# Side-chain swaps in a minibinder against an EscE/YscE/SsaE family co-chaperone

The starting design is a helical minibinder of 87 residues that has no reliably predicted position on its target, an EscE/YscE/SsaE family type III secretion system needle protein co-chaperone from Pseudomonadaceae.

Target sequence: MSTDEIRELLLDLQNLATQTEQAEQAILRKAQECLNQLPETPSSETERRLLRGVIYRAEAALGLKSQID

Starting binder sequence: SRREAARLKLEMARKIEEGDAPEEEILSLLDKIYEIMRKEVPEENKELLKDSYRVLRRAIIEWKRGKGRTKEEVLFFLAFFFHIGLS

In silico complex, binder last:
């Protein structure tokens, strides 16, 4: 493998990591938007529980959770 | 299997995006994908996966029956469902 091929592989891996972070940020943003728009009623409880769980997982993946969690 | 689940996920996403597949066909794909995923996700994620499956399933039904659910909302819940399976 040439040095040019190694450089291209490293750039591809960096782009993949960036795309993964952007995807987690988009999931977090959309879940937060959805949660903010839902009324706090019994009919929305499952949806709100889902959205809180999705937010928790996205924050964990991005390193945003406090150490207390 | 993971290859079978990946194929079914792409098929389901395509059918929702195109918008003309019957309700029963989309729900059948969802049920198959869920059975594969619930066996593979870590225990701590099984309740979240179940919640996501229930929300997504209802959203598909409401969308297809004109009950105020949009295709965009269904696609967001689909993305959430697939994301949970990535652990």
């Amino acid at each position: 493998m040439s040095t040019d091929e190694i450089r291209e592989l490293l750039l591809d891996l960096q782009n993949l990591a960036t795309q993964t972070e952007q995807a987690e940020q988009a999931i977090l943003r959309k879940a937060q938007e959805c949660l903010n728009q839902l009324p706090e009623t019994p009919s929305s409880e499952t949806e709100r529980r889902l959205l809180r769980g999705v937010i928790y997982r996205a924050e964990a993946a991005l390193g945003l959770k406090s150490q207390i969690d | 299997s993971r290859r079978e689940a990946a194929r079914l996920k792409l098929e389901m996403a395509r059918k929702i995006e195109e918008g003309d597949a019957p309700e029963e066909e989309i729900l059948s794909l969802l049920d198959k994908i869920y059975e594969i995923m619930r066996k593979e996700v870590p225990e701590e994620n099984k309740e979240l996966l179940k919640d996501s499956y229930r929300v997504l399933r209802r959203a598909i039904i409401e969308w297809k029956r004109g009950k105020g659910r949009t295709k965009e909302e269904v696609l967001f819940f689909l993305a959430f469902f697939f994301h949970i399976g990535l652990s």

Every structure and every effect on binding described here comes from computation, not from experiment. Each round alters the template, meaning the best binder so far, and swaps carry forward only when the variant improves on it.

## Round 1: Leu48→Glu/Asp51→His

Binder helix 3 receives Leu48→Glu/Asp51→His, and predicted binding declines. One swap puts a charge in place of a hydrophobic side chain, and the other removes an acid. Neither design docks reliably, so contacts cannot explain the result.

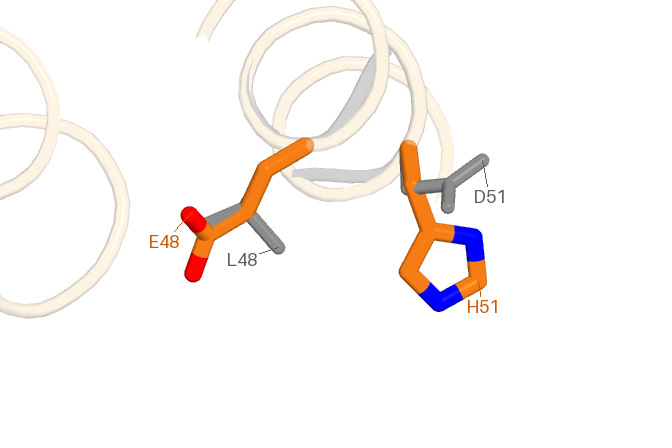
Leu48→Glu/Asp51→His, with the old binder overlaid on the new pose, old side chains gray and new ones orange; target residues, blue elsewhere, are too distant to draw. Here and below, any dashes link polar atoms that lie close in one sampled model; the description keeps to bonds found in a majority of the models.

## Round 2: Asp51→Val/Ser87→Ala

The modelled grip of the Asp51→Val/Ser87→Ala variant loosens. Polar groups disappear from helix 3 and the binder's last residue, and its placement on the target remains uncertain.

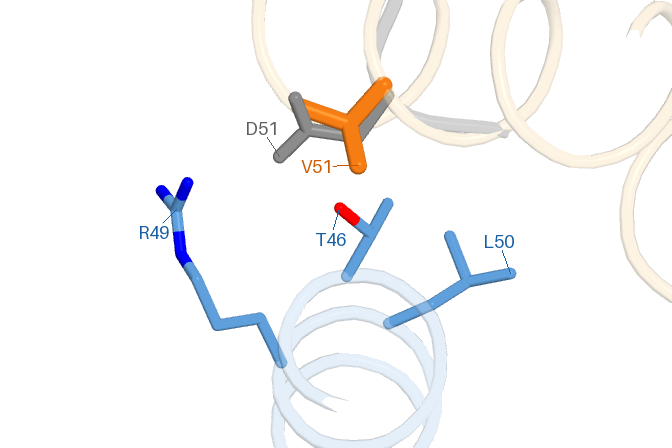
Asp51→Val with target Thr46, Arg49 and Leu50, the old binder overlaid on the new pose.

## Round 3: Asn45→Gln/Leu48→Gly

With Asn45→Gln/Leu48→Gly, computed binding deteriorates versus the template. Glycine removes a hydrophobic side chain and may destabilize helix 3, but there is no dependable pose against which to check this.

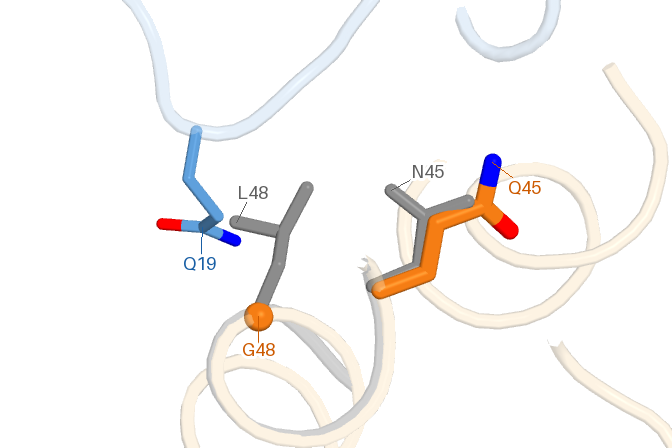
Asn45→Gln/Leu48→Gly with target Gln19, the old binder overlaid on the new pose.

## Round 4: Asp51→Glu/Ser87→Gln

Expected affinity after Asp51→Glu/Ser87→Gln is reduced. Both side chains lengthen while staying polar, and the binding geometry is still too uncertain to suggest a cause.

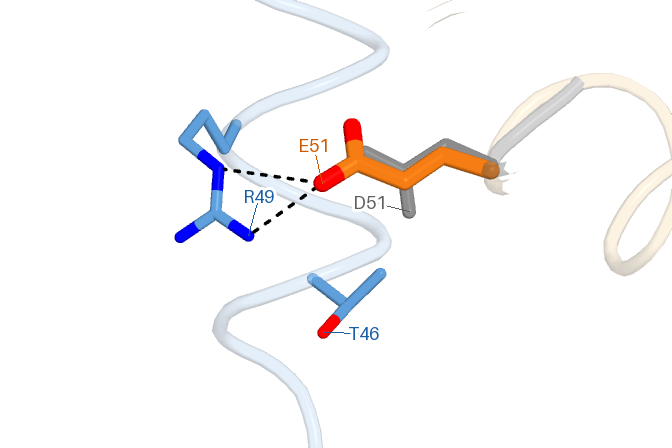
Asp51→Glu with target Thr46 and Arg49, the old binder overlaid on the new pose.

## Round 5: Phe77→Tyr

Binder helix 4 receives Phe77→Tyr, and predicted binding is about the same. The ring gains a hydroxyl capable of hydrogen bonding, but the binder still finds no definite seat.

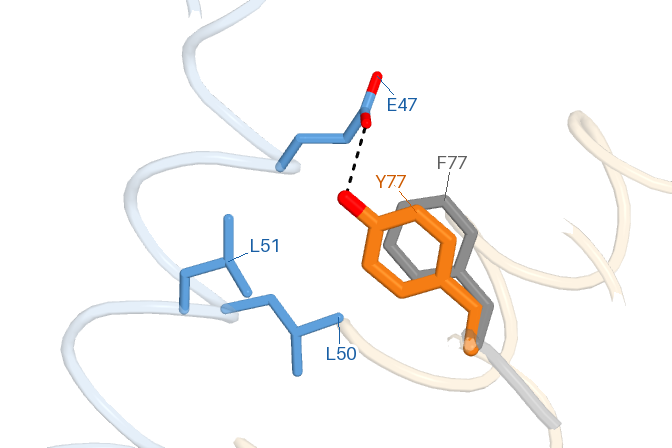
Phe77→Tyr with target Glu47, Leu50 and Leu51, the old binder overlaid on the new pose.

## Round 6: Asn45→Asp

The modelled grip of the Asn45→Asp variant neither tightens nor loosens appreciably. An acid replaces a similarly sized amide on helix 3 without resolving the pose. The starting design remains the template.

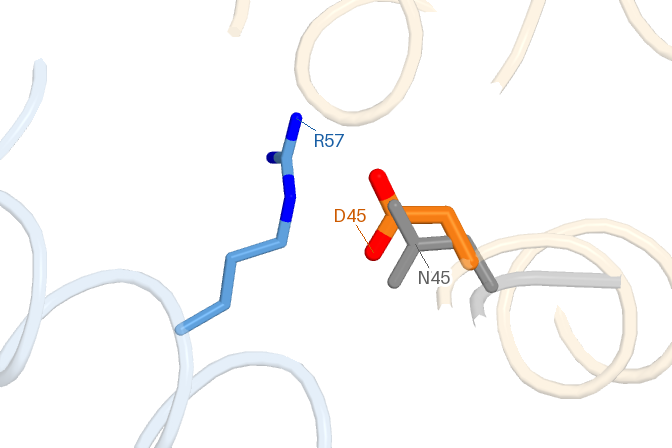
Asn45→Asp with target Arg57.

## Round 7: Phe80→Val

With Phe80→Val, computed binding improves greatly over the template. The binder now takes a well-defined position, with helices 3 and 4 against the target's helices. Val80, on helix 4, only grazes target Leu50 and Val54.

Such light contact suggests that the gain comes from removing bulk: the phenylalanine ring probably keeps the surfaces apart, whereas valine lets neighboring side chains reach their partners. This variant becomes the template.

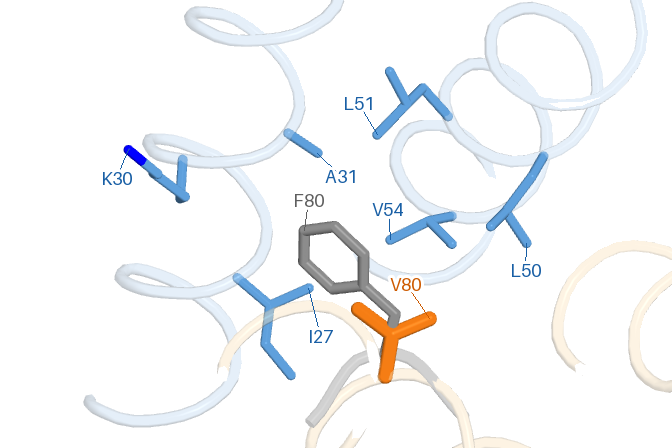
Phe80→Val with target Ile27, Lys30, Ala31, Leu50, Leu51 and Val54.

## Round 8: Ser52→Ala

Expected affinity after Ser52→Ala is essentially unchanged. Either small side chain on helix 3 rests against target Leu50, so the hydroxyl appears dispensable. Binder Asn45 gains a hydrogen bond to target Arg57 without evident benefit, and the swap is set aside.

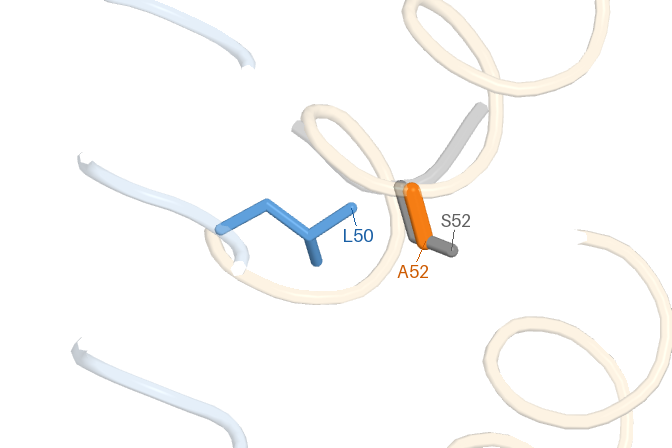
Ser52→Ala with target Leu50.

## Round 9: Asp51→Glu/Ile84→Leu

The binder receives Asp51→Glu/Ile84→Leu, and predicted binding declines sharply. In the template, Asp51 lies against target Thr46 and Leu50 and forms a salt bridge with target Arg49, while binder Ile84 just brushes target Leu50 and Arg57.

The variant no longer docks reliably. A longer acid or a differently branched hydrophobe may upset a close fit, though the effects cannot be separated.

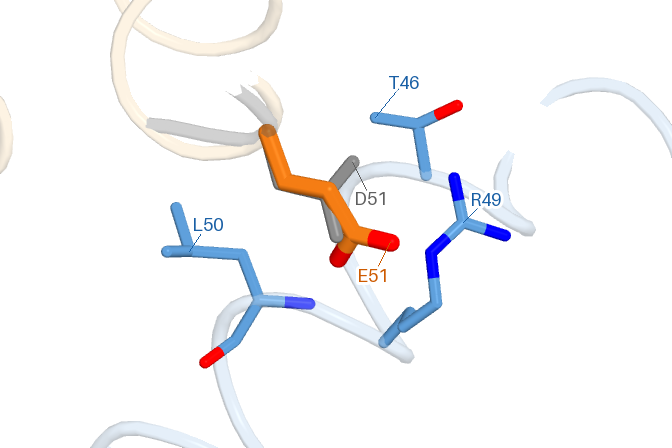
Asp51→Glu with target Thr46, Arg49 and Leu50, the variant overlaid on the earlier design's pose.

## Round 10: Phe77→Tyr

The modelled grip of the Phe77→Tyr variant tightens. Binder Phe77 contacts target Glu47 and Leu50. Tyrosine keeps those contacts, reaches target Leu51 and hydrogen bonds to Glu47, suiting a site where an acid borders hydrophobic residues.

The same swap makes little difference in round 5, which suggests that the hydroxyl helps only once Val80 allows the binder to settle. Tyr77 joins the template.

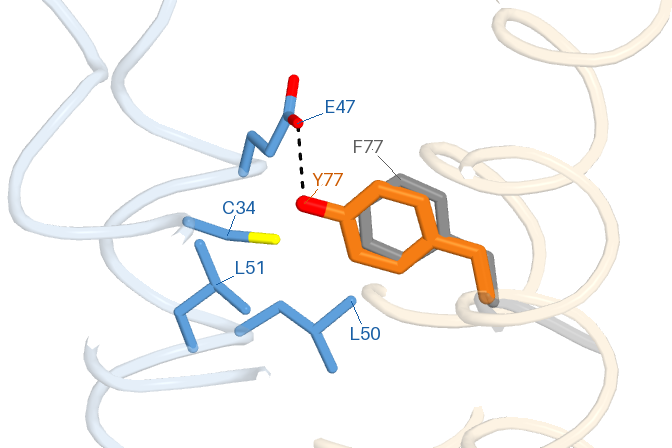
Phe77→Tyr with target Cys34, Glu47, Leu50 and Leu51.

## Round 11: Glu72→Ala/Phe76→Tyr

With Glu72→Ala/Phe76→Tyr on helix 4, computed binding deteriorates severely. Alanine gives up the salt bridge from binder Glu72 to target Lys30. Binder Phe76 lies across target Lys30, Ala31 and Cys34, whereas Tyr76 retains packing only with Lys30 and hydrogen bonds to the target backbone at Ile27 and Ala31.

The new bonds apparently fail to repay what is lost, but neither swap can be blamed individually.

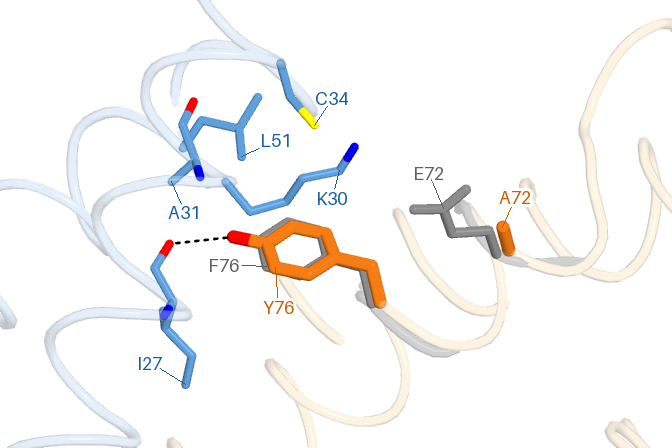
Glu72→Ala/Phe76→Tyr with target Ile27, Lys30, Ala31, Cys34 and Leu51.

## Round 12: Ile33→Ala/Ser52→Ala

Expected affinity after Ile33→Ala/Ser52→Ala is improved. Binder position 33, on helix 2, has no lasting target contact before or after, and position 52 stays against target Leu50. Elsewhere, binder Val80 now packs against that leucine, while binder Glu72 loses its salt bridge to target Lys30.

Ser52→Ala alone is neutral on an earlier template, so an indirect effect of Ala33 is plausible but unproven. Both swaps carry forward.

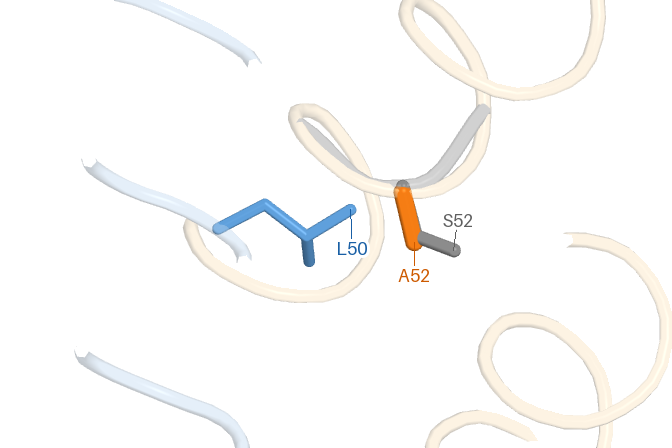
Ser52→Ala with target Leu50.

## Round 13: Leu48→Phe/Ala52→Arg

Helix 3 receives Leu48→Phe/Ala52→Arg, and predicted binding declines steeply. Binder Leu48 sits against target Leu50, Gly53 and Arg57, and binder Ala52 also meets Leu50. With both enlarged, the pose becomes uncertain. Crowding is a likely cause, perhaps worsened by placing a charge against the target's leucine.

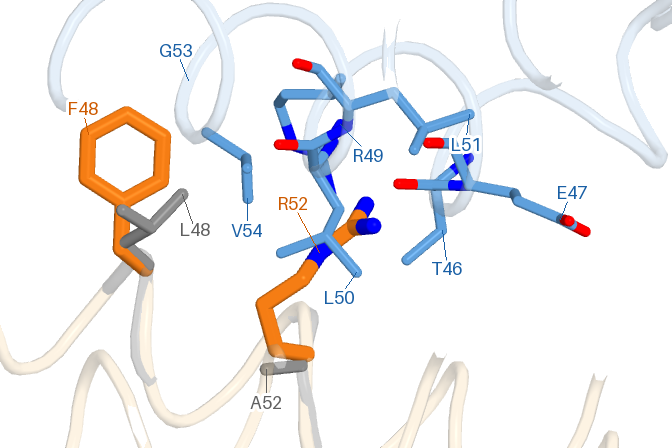
Leu48→Phe/Ala52→Arg with target residues including Arg49, Leu50, Gly53 and Val54, the variant overlaid on the earlier design's pose.

## Round 14: Arg54→Tyr

The modelled grip of the Arg54→Tyr variant stays about as firm. Binder Arg54, on helix 3, holds a positive charge near target Arg49. Tyrosine removes that potential repulsion but finds no stable partner, and binder Leu48 loses contact with target Arg57. These effects may cancel, and the template keeps Arg54.

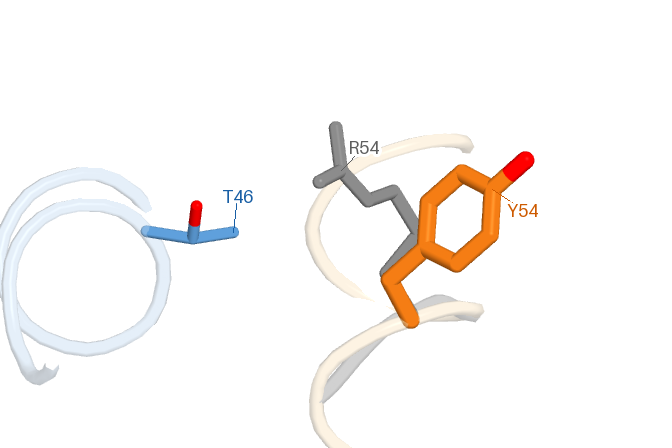
Arg54→Tyr with target Thr46.

## Round 15: His83→Asn

With His83→Asn, computed binding holds roughly steady. Either residue on helix 4 hydrogen bonds to target Glu24 and touches target Ile27, and asparagine adds side-chain and backbone hydrogen bonds to target Arg57.

Binder Phe76 gains packing with target Leu51, as does binder Ile84 with Arg57, but binder Asn45 and Leu48 release that arginine. Contacts seem merely redistributed, and His83 stays.

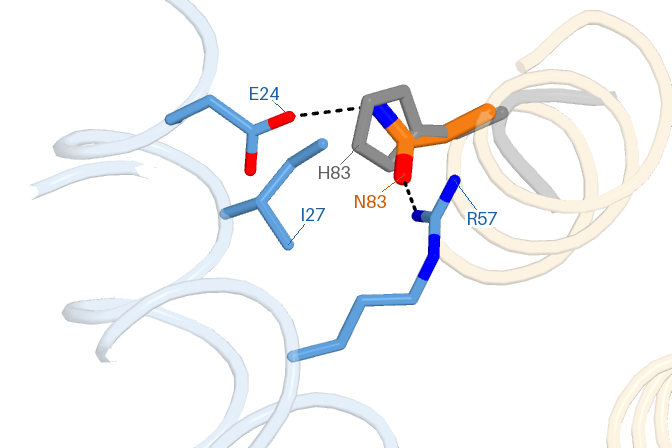
His83→Asn with target Glu24, Ile27 and Arg57.

## Round 16: Phe76→Ile

Expected affinity after Phe76→Ile is greatly reduced. The binder's ring spans target Lys30, Ala31 and Cys34, but isoleucine reaches only Cys34. A new salt bridge between binder Arg3 and target Asp12 does not compensate. Hydrophobicity alone seems insufficient here, with the patch favoring a broad, flat side chain.

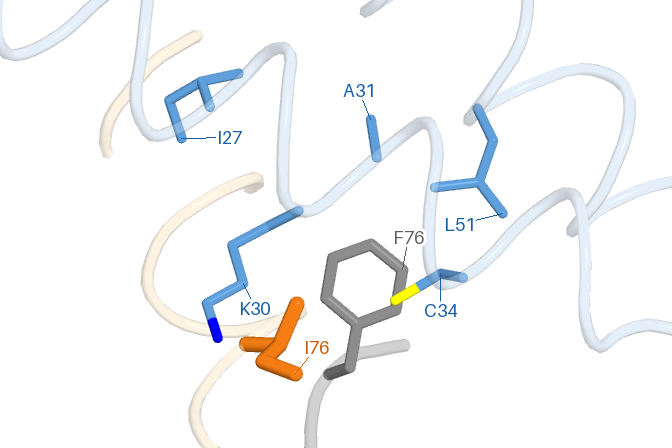
Phe76→Ile with target Ile27, Lys30, Ala31, Cys34 and Leu51.

## Round 17: Arg69→Glu

A binder loop receives Arg69→Glu, and predicted binding declines. Arg69 forms a salt bridge with target Glu47, whereas glutamate shares that residue's charge and makes no persistent contact. Loss of the charge pair probably explains the result, and the template retains arginine.

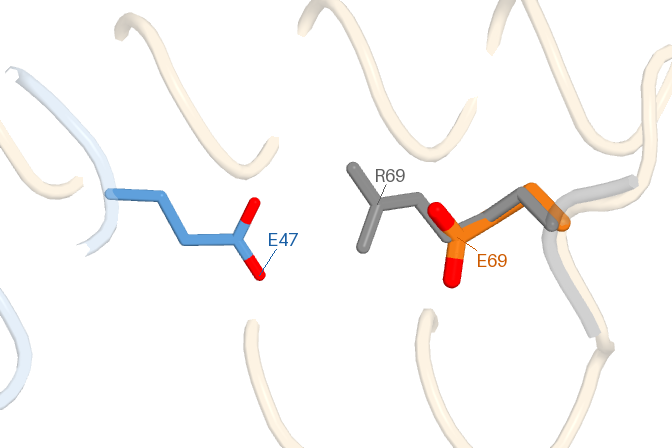
Arg69→Glu with target Glu47.

## Ile33→Ala/Ser52→Ala/Phe77→Tyr/Phe80→Val

The best design overall combines the swaps of rounds 7, 10 and 12. Its interface is modelled with confidence, and its predicted binding is far better than that of the starting design.

Final binder sequence: SRREAARLKLEMARKIEEGDAPEEEILSLLDKAYEIMRKEVPEENKELLKDAYRVLRRAIIEWKRGKGRTKEEVLFYLAVFFHIGLS

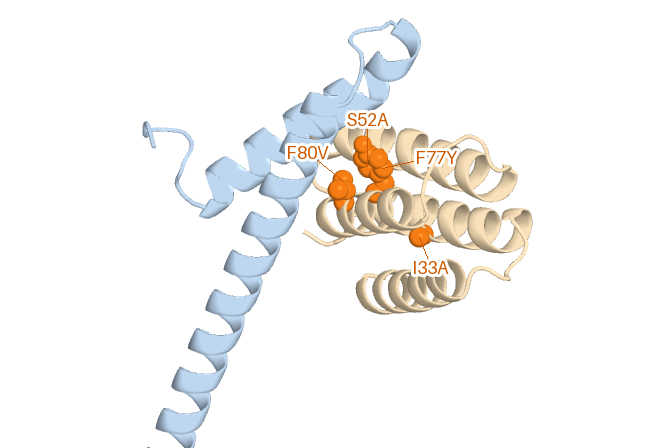
The final complex, with the target pale blue, the binder pale orange and side chains that differ from the start as orange spheres.

## What the predictions favor

The predictions favor close hydrophobic packing around target Leu50, supplied by binder Leu48, Ala52, Val55, Tyr77 and Val80. Positions 52 and 80 suit small side chains. The binder's aromatic sites differ: position 77 benefits from a hydroxyl that reaches target Glu47, while position 76 does best with phenylalanine across target Lys30, Ala31 and Cys34.

Around this core, the preferred design pairs binder Asp51 with target Arg49 and binder Arg69 with target Glu47. Binder His83 hydrogen bonds to target Glu24, a role asparagine also fills, and binder Asn45 and Ser87 hydrogen bond to target Arg57.

The predictions argue against phenylalanine at binder position 80, isoleucine at 76 and charge reversal at 69. Paired swaps also warn against enlarging 48 and 52 together, Asp51→Glu/Ile84→Leu and Glu72→Ala/Phe76→Tyr. Added hydrogen bonds appear most useful when they leave the existing packing intact.